Recognition of a PTS EIIB type-2 domain by an antibody Fv

The target, a PTS EIIB type-2 domain-containing protein from a Chloroflexota bacterium, posed a problem of mixed chemistry. Its site interspersed nonpolar side chains with acids and bases, so a binder had to cover hydrocarbon without stranding the charges beside it. All structures and binding outcomes here were computed, not measured.

Target sequence: MVTKRADEVKLVVFVCEAGMGSSLIGANQLKKRIKDAKLDVRVIHSPVNEIPAETDIVVAHEGLAARARKVAPSAVVLTFRNFMNNTASDQLLRSLIAGEQISADGQSS

Starting Fv: VH: EVQLVESGGGLVQPGGSLRLSCSASGFTFDDYAMHWVRQVPGKGLVWISFTSRGGGTTAYADSVRGRFIISRDNAKNTLYLEMNNLRGEDTAVYYCARRKLGLDDWGQGTLVTVSS VL: DIQLTQSPDSLAVSLGERATINCKSSQSLSVGNYEINFLNWYQQRPGQPPRLLIHWASYRASGVPDRFSGSGFGTDFTLTITSLQAEDVAIYYCQQTLQYPWTFGQGTKLEIK

Predicted structure:
């Protein structure tokens, strides 16, 4: 089980595949929220097969989670089911602000 | 002050085994991923392996996969590299390094010589 | 595996002058809109372990003097040292962190002319 402390998180990757414009919107919203909270964390988007090896957190639709874990084995993969209600981003941001440990086990359905 | 001190290097015959240690101080050891990098004297740097902060994830260079085992004991603030079936090409100075933004902090290195 | 090729293999530069070291990657080290380039630079002075200079192509590590700068994107990267000092005599390495295994360039030796 991969876990990350909040203070070691430097790179968050949203998984965006072709035709998934909603994930780009979600990535930009999280980037703005992190900037507003004055956190030193970078947020980018990437297709699942191009997730960088140094990624700390992956935010991905649950249908891509297994592939994301294979490509980025050192990252915590946080999933969501519905692009209109991205609970992974909310949970990540709360953990980063609170200084809490991040793991996939901390996700609510 | 961050300190990383490698030990356990020495002379070993081909086919032999050796375990390197890297003792860490001056920071919270279990907050960071740790890496091994080696350097043949007079040559360039070669990445060997890493382990995640909890030890649950590892990766290896192809040249050492199946022969080298990275591990850590967070209670002892120590990183290990178990090296098995050693070959002449494994002769190098071995560095441990702490990952922050890149490989930010390095030890002084320990020399491993594989010679008949 | 991603190969990194540095040029030149060595160079000699007068004190106070500018040194330029190039690193070329066998594939792009950028993701998405070139927002991050996964390329680091290290300095290794004689008899010492390496020291991180630059991460993500252009961000100086803590304690690194302003005379060191990094630039480039995609496959082509440059380390620039202005106002060369005697303590800058070292071997310089680029490194990619996009894919495991992480790989280093072969190194560039910088000498005082």
């Amino acid at each position: 089980m991969v876990t990350k402390r909040a203070d070691e998180v430097k790179l968050v990757v949203f998984v965006c595949e072709a035709g998934m414009g909603s994930s780009l919107i979600g990535a930009n919203q999280l980037k703005k929220r992190i900037k507003d909270a004055k956190l030193d964390v970078r947020v980018i988007h990437s297709p699942v097969n191009e997730i960088p090896a140094e990624t700390d957190i992956v935010v991905a639709h649950e249908g891509l989670a297994a592939r994301a874990r294979k490509v980025a084995p050192s990252a915590v993969v946080l999933t969501f089911r519905n692009f209109m209600n991205n609970t992974a981003s909310d949970q990540l941001l709360r953990s980063l602000i609170a200084g809490e440990q991040i793991s996939a086990d901390g996700q609510s359905s | 002050e961050v300190q990383l001190v490698e030990s356990g290097g020495g002379l070993v015959q081909p086919g032999g085994s050796l375990r390197l240690s890297c003792s860490a101080s001056g920071f919270t050891f279990d907050d960071y991923a740790m890496h091994w990098v080696r350097q043949v004297p007079g040559k360039g740097l070669v990445w060997i392996s890493f382990t995640s902060r909890g030890g649950g994830t590892t990766a290896y260079a192809d040249s050492v996969r199946g022969r080298f085992i990275i591990s850590r004991d967070n209670a002892k603030n120590t990183l290990y590299l178990e090296m098995n079936n050693l070959r002449g090409e494994d002769t190098a100075v071995y560095y441990c390094a702490r990952r922050k933004l890149g490989l930010d902090d390095w030890g002084q290195g320990t020399l491993v010589t594989v010679s008949s | 595996d991603i190969q990194l090729t540095q040029s030149p293999d060595s160079l000699a530069v007068s004190l106070g002058e500018r040194a330029t070291i190039n690193c070329k990657s066998s594939q792009s080290l950028s993701v998405g809109n070139y927002e991050i380039n996964f390329l680091n630079w290290y300095q290794q002075r004689p008899g010492q372990p390496p020291r991180l200079l630059i991460h993500w192509a252009s961000y100086r590590a803590s304690g690194v003097p302003d005379r060191f700068s990094g630039s480039g994107f995609g496959t082509d990267f440059t380390l620039t040292i202005t106002s060369l000092q005697a303590e800058d005599v070292a071997i310089y390495y680029c490194q990619q962190t996009l894919q495991y295994p992480w790989t280093f360039g072969q190194g560039t030796k910088l000498e005082i002319k």

Numbering is sequential along each chain. Antibody residues are marked heavy or light, and unmarked residues belong to the target. The starting Fv served as the first lead.

1. Light Gln99→Arg replaced a CDR-L3 residue that only grazed Ala53. The modelled interface improved, and this mutant became the current lead. The arginine lay against Glu50 and hydrogen-bonded to the backbone of Glu50 and Ile51, although light Val31 lost touch with Ser46. Its length and multiple hydrogen-bond donors probably suited the loop's carbonyls.

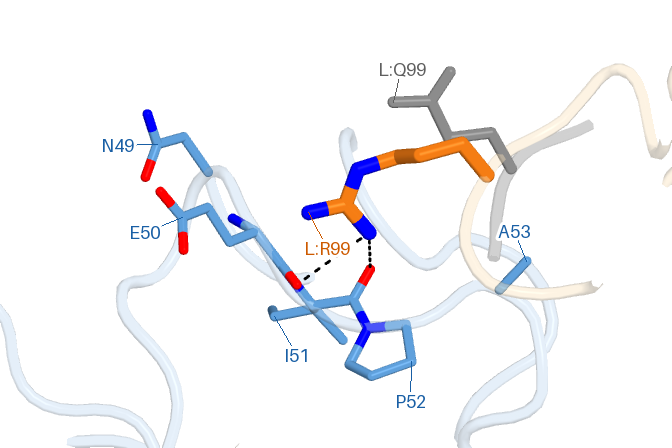
Light Gln99→Arg beside Glu50, Ile51 and Ala53, with the old side chain gray, the new one orange and target residues blue. Each close-up shows one of several predicted models, with close polar atoms joined by dashes; the text follows the consensus of the predictions, so the two can differ.

2. Light Thr97→Tyr altered a CDR-L3 residue that rested against Glu54 and hydrogen-bonded to it. The modelled interface deteriorated sharply. No reliable binding geometry emerged, perhaps because the ring could not fit where the small threonine had placed its hydroxyl.

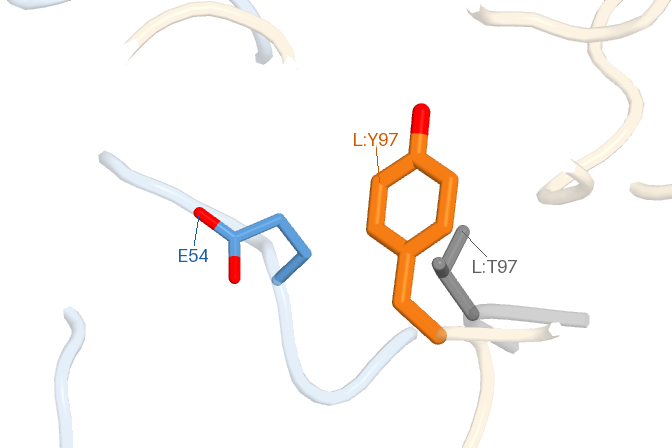
Light Thr97→Tyr beside Glu54.

3. Light Val31→Phe + light Arg99→Lys changed a CDR-L1 contact with Ile44 and the arginine bonded to the target's backbone. A large deterioration followed in the model. The phenylalanine spread across Ile44, Ser46, Glu50 and Pro52, but the lysine merely brushed Ala53. The lost hydrogen bonds were a plausible cause, though the two effects could not be separated.

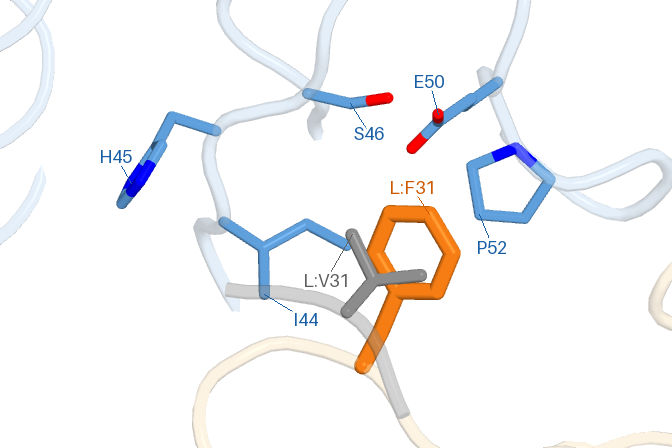
Light Val31→Phe near Ile44, Ser46, Glu50 and Pro52.

4. Heavy Asp31→Ile + light Tyr100→Asp replaced the CDR-H1 salt-bridge partner of Arg5 and a CDR-L3 ring lying on Ala53. The modelled interface deteriorated severely, leaving the placement of the Fv uncertain. Hydrocarbon beside a charge, or charge beside a methyl group, could have been responsible.

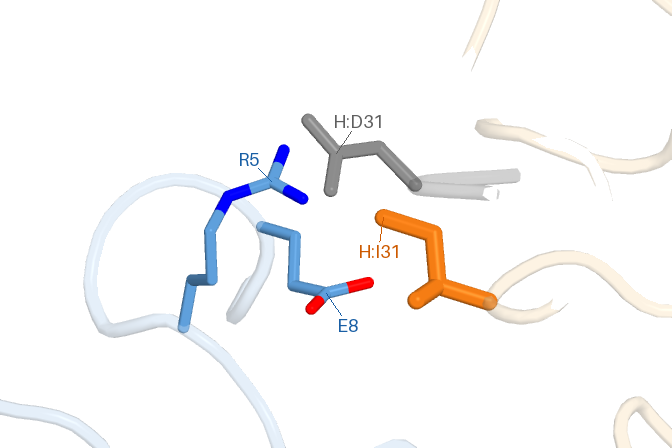
Heavy Asp31→Ile near Arg5 and Glu8.

5. Light Phe38→Arg exchanged the CDR-L1 ring that covered Leu11, Pro52 and Glu54. Deterioration was again large, and no dependable complex was predicted. Although Glu54 offered an opposite charge, the leucine and proline probably needed a nonpolar cover.

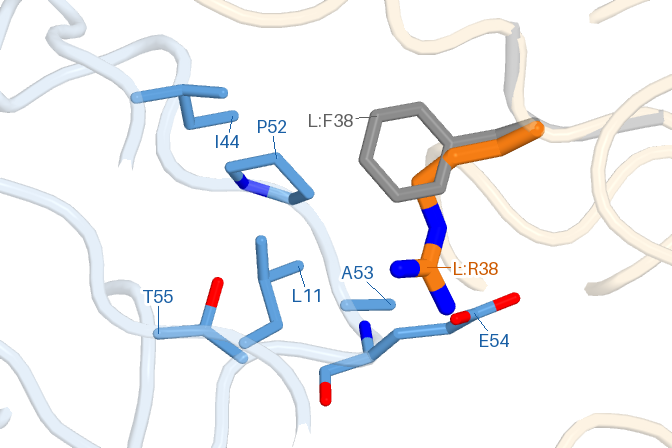
Light Phe38→Arg, superimposed on the lead's pose, near Leu11, Ile44, Pro52 and Glu54.

6. Light Arg99→Gly removed the side chain that bonded to Glu50 and Ile51. The modelled interface deteriorated greatly, with no well-defined pose. Since the original glutamine had supported a pose without those bonds, glycine may also have made CDR-L3 too flexible.

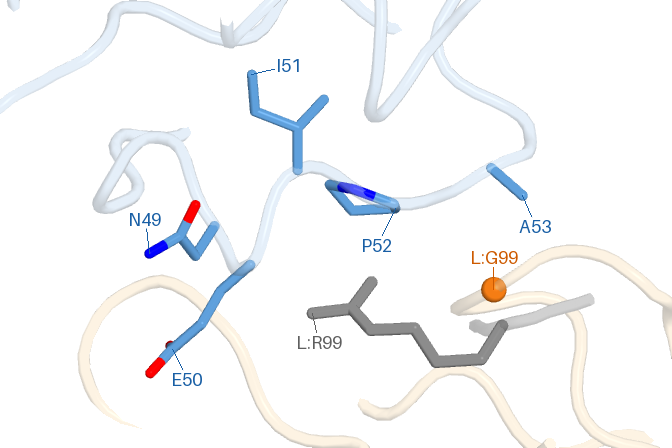
Light Arg99→Gly beside the loop from Asn49 to Ala53.

7. Heavy Asp31→Asn neutralized the residue paired with Arg5. The modelled interface held level, and the current lead was retained. Asparagine still lay against Arg5 and hydrogen-bonded to it, suggesting that a neutral polar partner could stand in for the salt bridge.

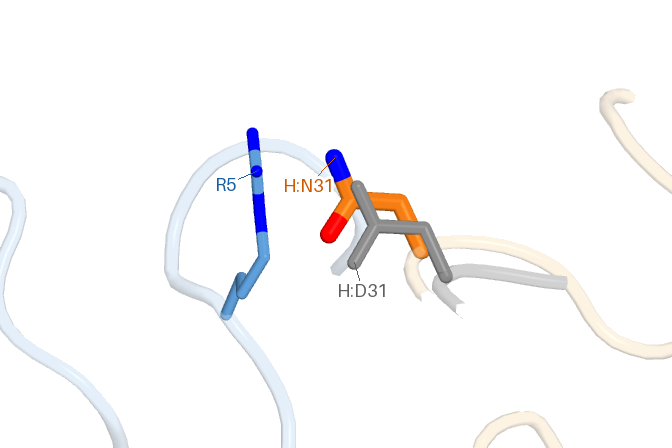
Heavy Asp31→Asn beside Arg5.

8. Heavy Arg99→Val + light Phe38→Arg replaced the CDR-H3 salt-bridge partner of Glu54 and the ring over Leu11, Pro52 and Glu54. The model showed a steep deterioration and settled on no credible arrangement. The light-chain mutation had done as much alone, so the valine's effect remained unknown.

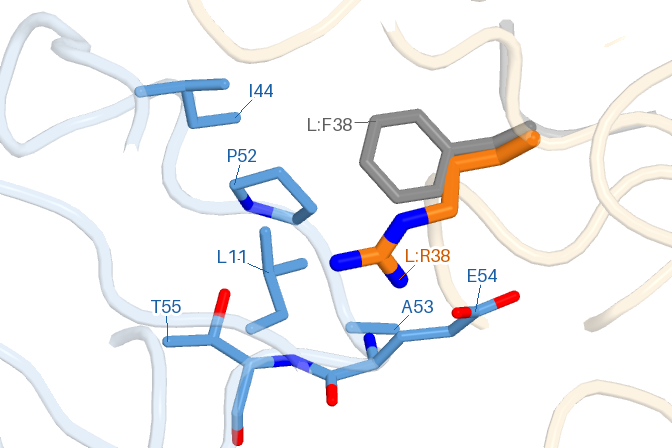
Light Phe38→Arg, overlaid on the lead's pose, with Leu11, Pro52 and Glu54.

9. Heavy Gly54→Asp + light Ile36→Leu changed a CDR-H2 residue without lasting target contact and a CDR-L1 residue lying on Arg42 and Ile44. The modelled interface improved, and both mutations entered the current lead. The aspartate just reached Met1, the leucine kept both strand contacts, and light Phe38 now also met Ile44. Moving the side chain's branch point may have eased packing, but neither mutation was tested alone.

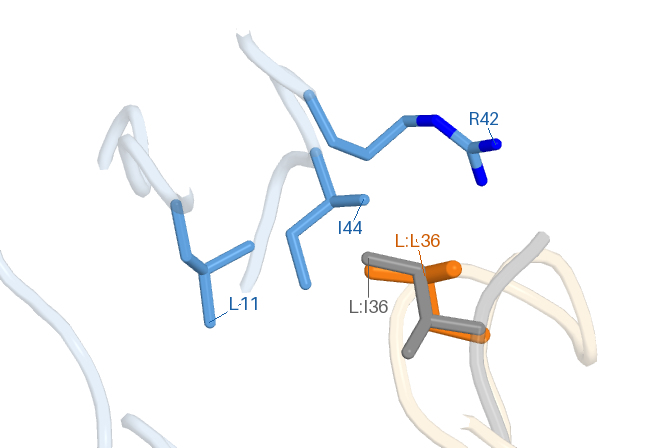
Light Ile36→Leu near Leu11, Arg42 and Ile44.

10. Light Thr97→Trp substituted the threonine hydrogen-bonded to Glu54. The modelled interface deteriorated drastically and yielded no trustworthy pose. Tryptophan, like tyrosine, can donate a hydrogen bond, so bulk was the likely obstacle for both.

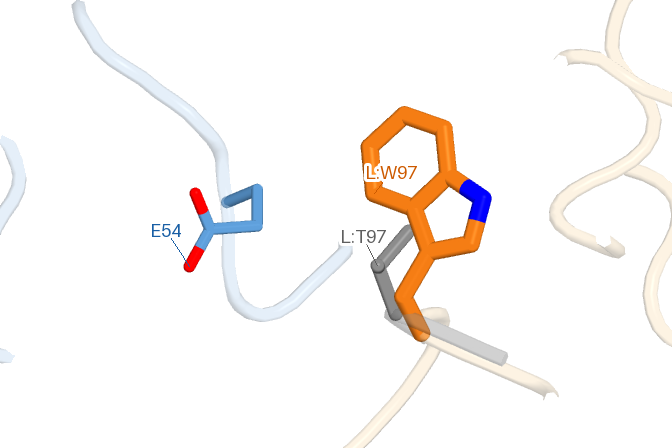
Light Thr97→Trp beside Glu54.

11. Heavy Phe50→Thr shortened a CDR-H2 residue in faint contact with Ser74. The modelled interface deteriorated. Threonine made no persistent contact, but so small a loss hardly explained the result; the ring may have supported neighbouring antibody loops.

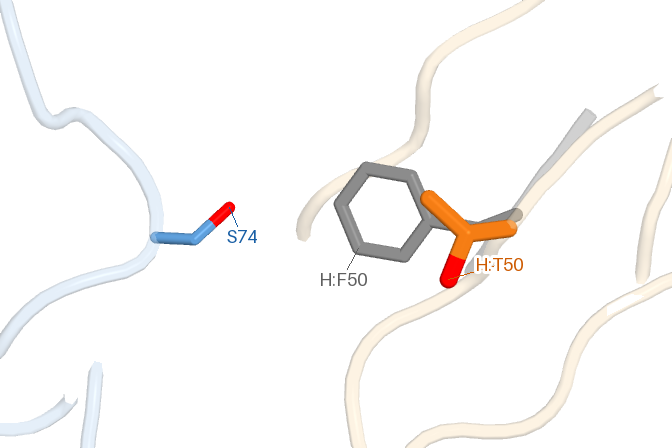
Heavy Phe50→Thr near Ser74.

12. Heavy Ser52→Asn + heavy Thr57→Val altered two CDR-H2 residues, the first clear of the target and the second resting on Ser74. Improvement of the modelled interface made this pair part of the current lead. Asparagine stayed out of contact, valine met both Pro73 and Ser74, and heavy Phe50 settled onto Ser74. A methyl in place of a hydroxyl plausibly suited the proline ring, although an indirect contribution from asparagine remained possible.

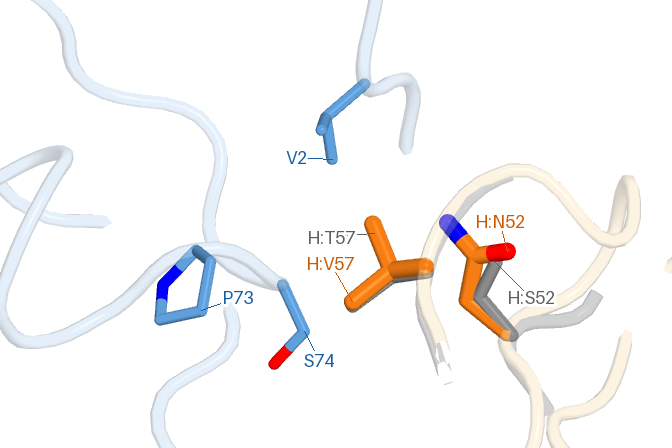
Heavy Ser52→Asn and heavy Thr57→Val near Val2, Pro73 and Ser74.

13. Light Gly32→Thr + light Trp56→Asn replaced a CDR-L1 glycine skimming His45 and a CDR-L2 indole that covered Leu11 and Arg42 while hydrogen-bonding to Glu54. The modelled interface deteriorated substantially. Threonine reached Ile44, but asparagine held no steady contact. Light Glu35 gained a salt bridge to Arg42, while heavy-chain contacts with Thr3, Arg5 and Ser74 were lost. The missing indole was a likely cause, though the glycine may also have mattered to loop shape.

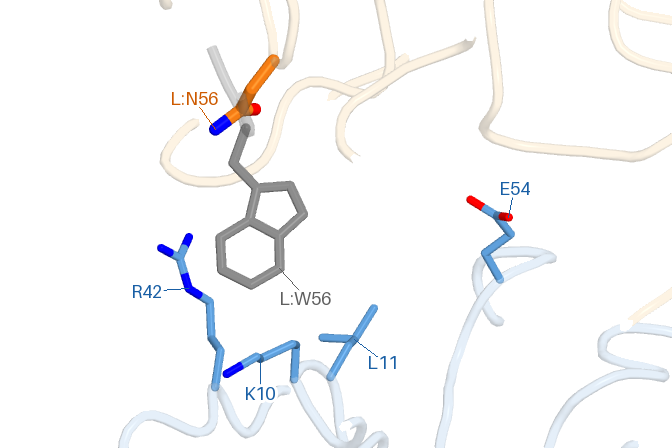
Light Trp56→Asn near Lys10, Leu11, Arg42 and Glu54.

14. Heavy Arg99→Lys exchanged one base for another at the salt bridge with Glu54. Here the modelled interface improved, giving a new current lead. Lysine kept the bridge and nestled against Glu54, as did light Thr97 and light Trp102. The slimmer cation probably let these neighbours close around the glutamate.

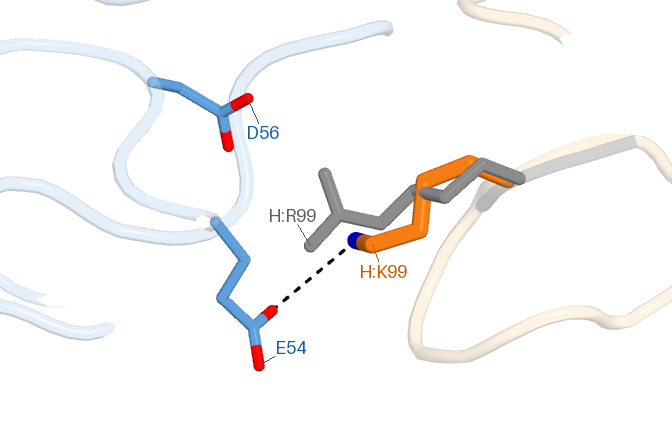
Heavy Arg99→Lys near Glu54 and Asp56.

15. Heavy Ala33→His + light Leu36→Arg changed a marginal CDR-H1 contact with Glu8 and the leucine on Arg42 and Ile44. The modelled interface suffered a major deterioration, with no convincing docked arrangement. Repulsion from Arg42 or crowding by the histidine might each have accounted for it.

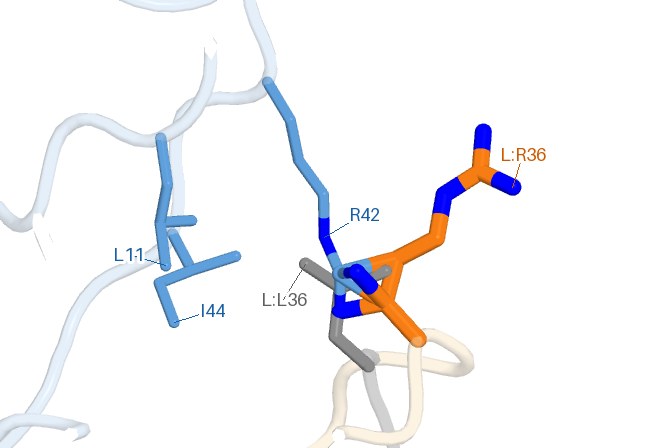
Light Leu36→Arg near Leu11, Arg42 and Ile44.

16. Heavy Leu101→Phe enlarged the CDR-H3 residue lying along Lys10. The modelled interface was essentially unchanged, so the lead stood. Phenylalanine kept that contact, while heavy Arg53 lost its salt bridge to Glu8. The added bulk apparently offered no net advantage.

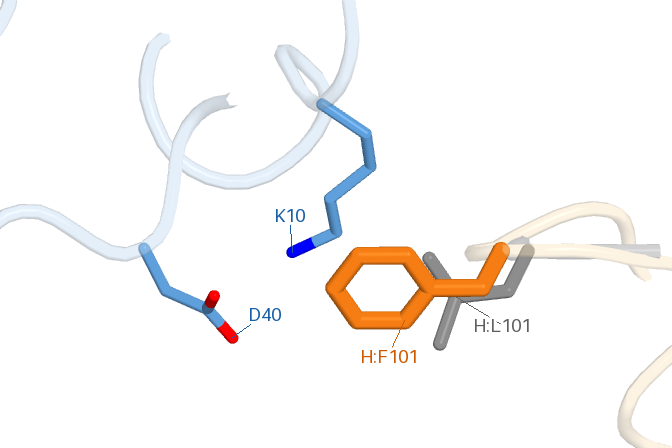
Heavy Leu101→Phe near Lys10 and Asp40.

17. Heavy Leu101→Asn + light Leu98→Tyr replaced the contact with Lys10 and a CDR-L3 leucine that lay on Pro52 and made a backbone hydrogen bond with Ala53. The modelled interface neither improved nor deteriorated appreciably, and neither mutation was kept. Asparagine only skimmed Lys10 and Glu54. Tyrosine preserved the leucine's contacts, leaned on Glu50 and bonded to its backbone, while light Arg99 ceased to rest on that residue. Gains and losses may have cancelled.

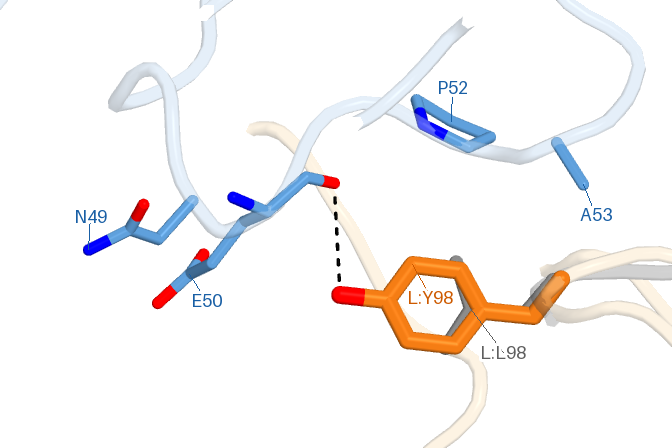
Light Leu98→Tyr near Glu50, Pro52 and Ala53.

The best design was mutant 14, whose confidently modelled interface was greatly improved over the start. It carried heavy Ser52→Asn + Gly54→Asp + Thr57→Val + Arg99→Lys and light Ile36→Leu + Gln99→Arg.

Final Fv: VH: EVQLVESGGGLVQPGGSLRLSCSASGFTFDDYAMHWVRQVPGKGLVWISFTNRDGGVTAYADSVRGRFIISRDNAKNTLYLEMNNLRGEDTAVYYCARKKLGLDDWGQGTLVTVSS VL: DIQLTQSPDSLAVSLGERATINCKSSQSLSVGNYELNFLNWYQQRPGQPPRLLIHWASYRASGVPDRFSGSGFGTDFTLTITSLQAEDVAIYYCQQTLRYPWTFGQGTKLEIK

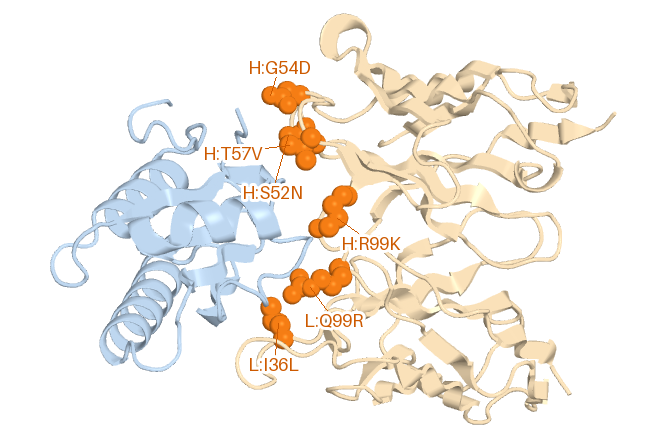
The final complex, with the target pale blue, the Fv pale orange and side chains differing from the start as orange spheres.

The predictions favored a close fit around Glu54, with lysine at heavy 99 supplying the countercharge and a small threonine at light 97 supplying a hydrogen bond. The adjoining surface of Leu11, Ile44, Pro52 and the Arg42 stem was covered by aromatic light Phe38 and Trp56 and aliphatic light Val31 and Leu36, though only the phenylalanine was tested alone. Arginine was preferred at light 99, where it reached the backbone of Asn49 and Ile51 in the final model.

Toward the edge, the models favored heavy Phe50 near Ser74 and, together with heavy Asn52, nonpolar heavy Val57 on Pro73. Heavy 31 accepted an acid or an amide opposite Arg5, and heavy 101 tolerated variation. The clearest things to avoid, by prediction, were large rings at light 97, arginine at light 38, glycine at light 99 and trimming heavy 50 to threonine.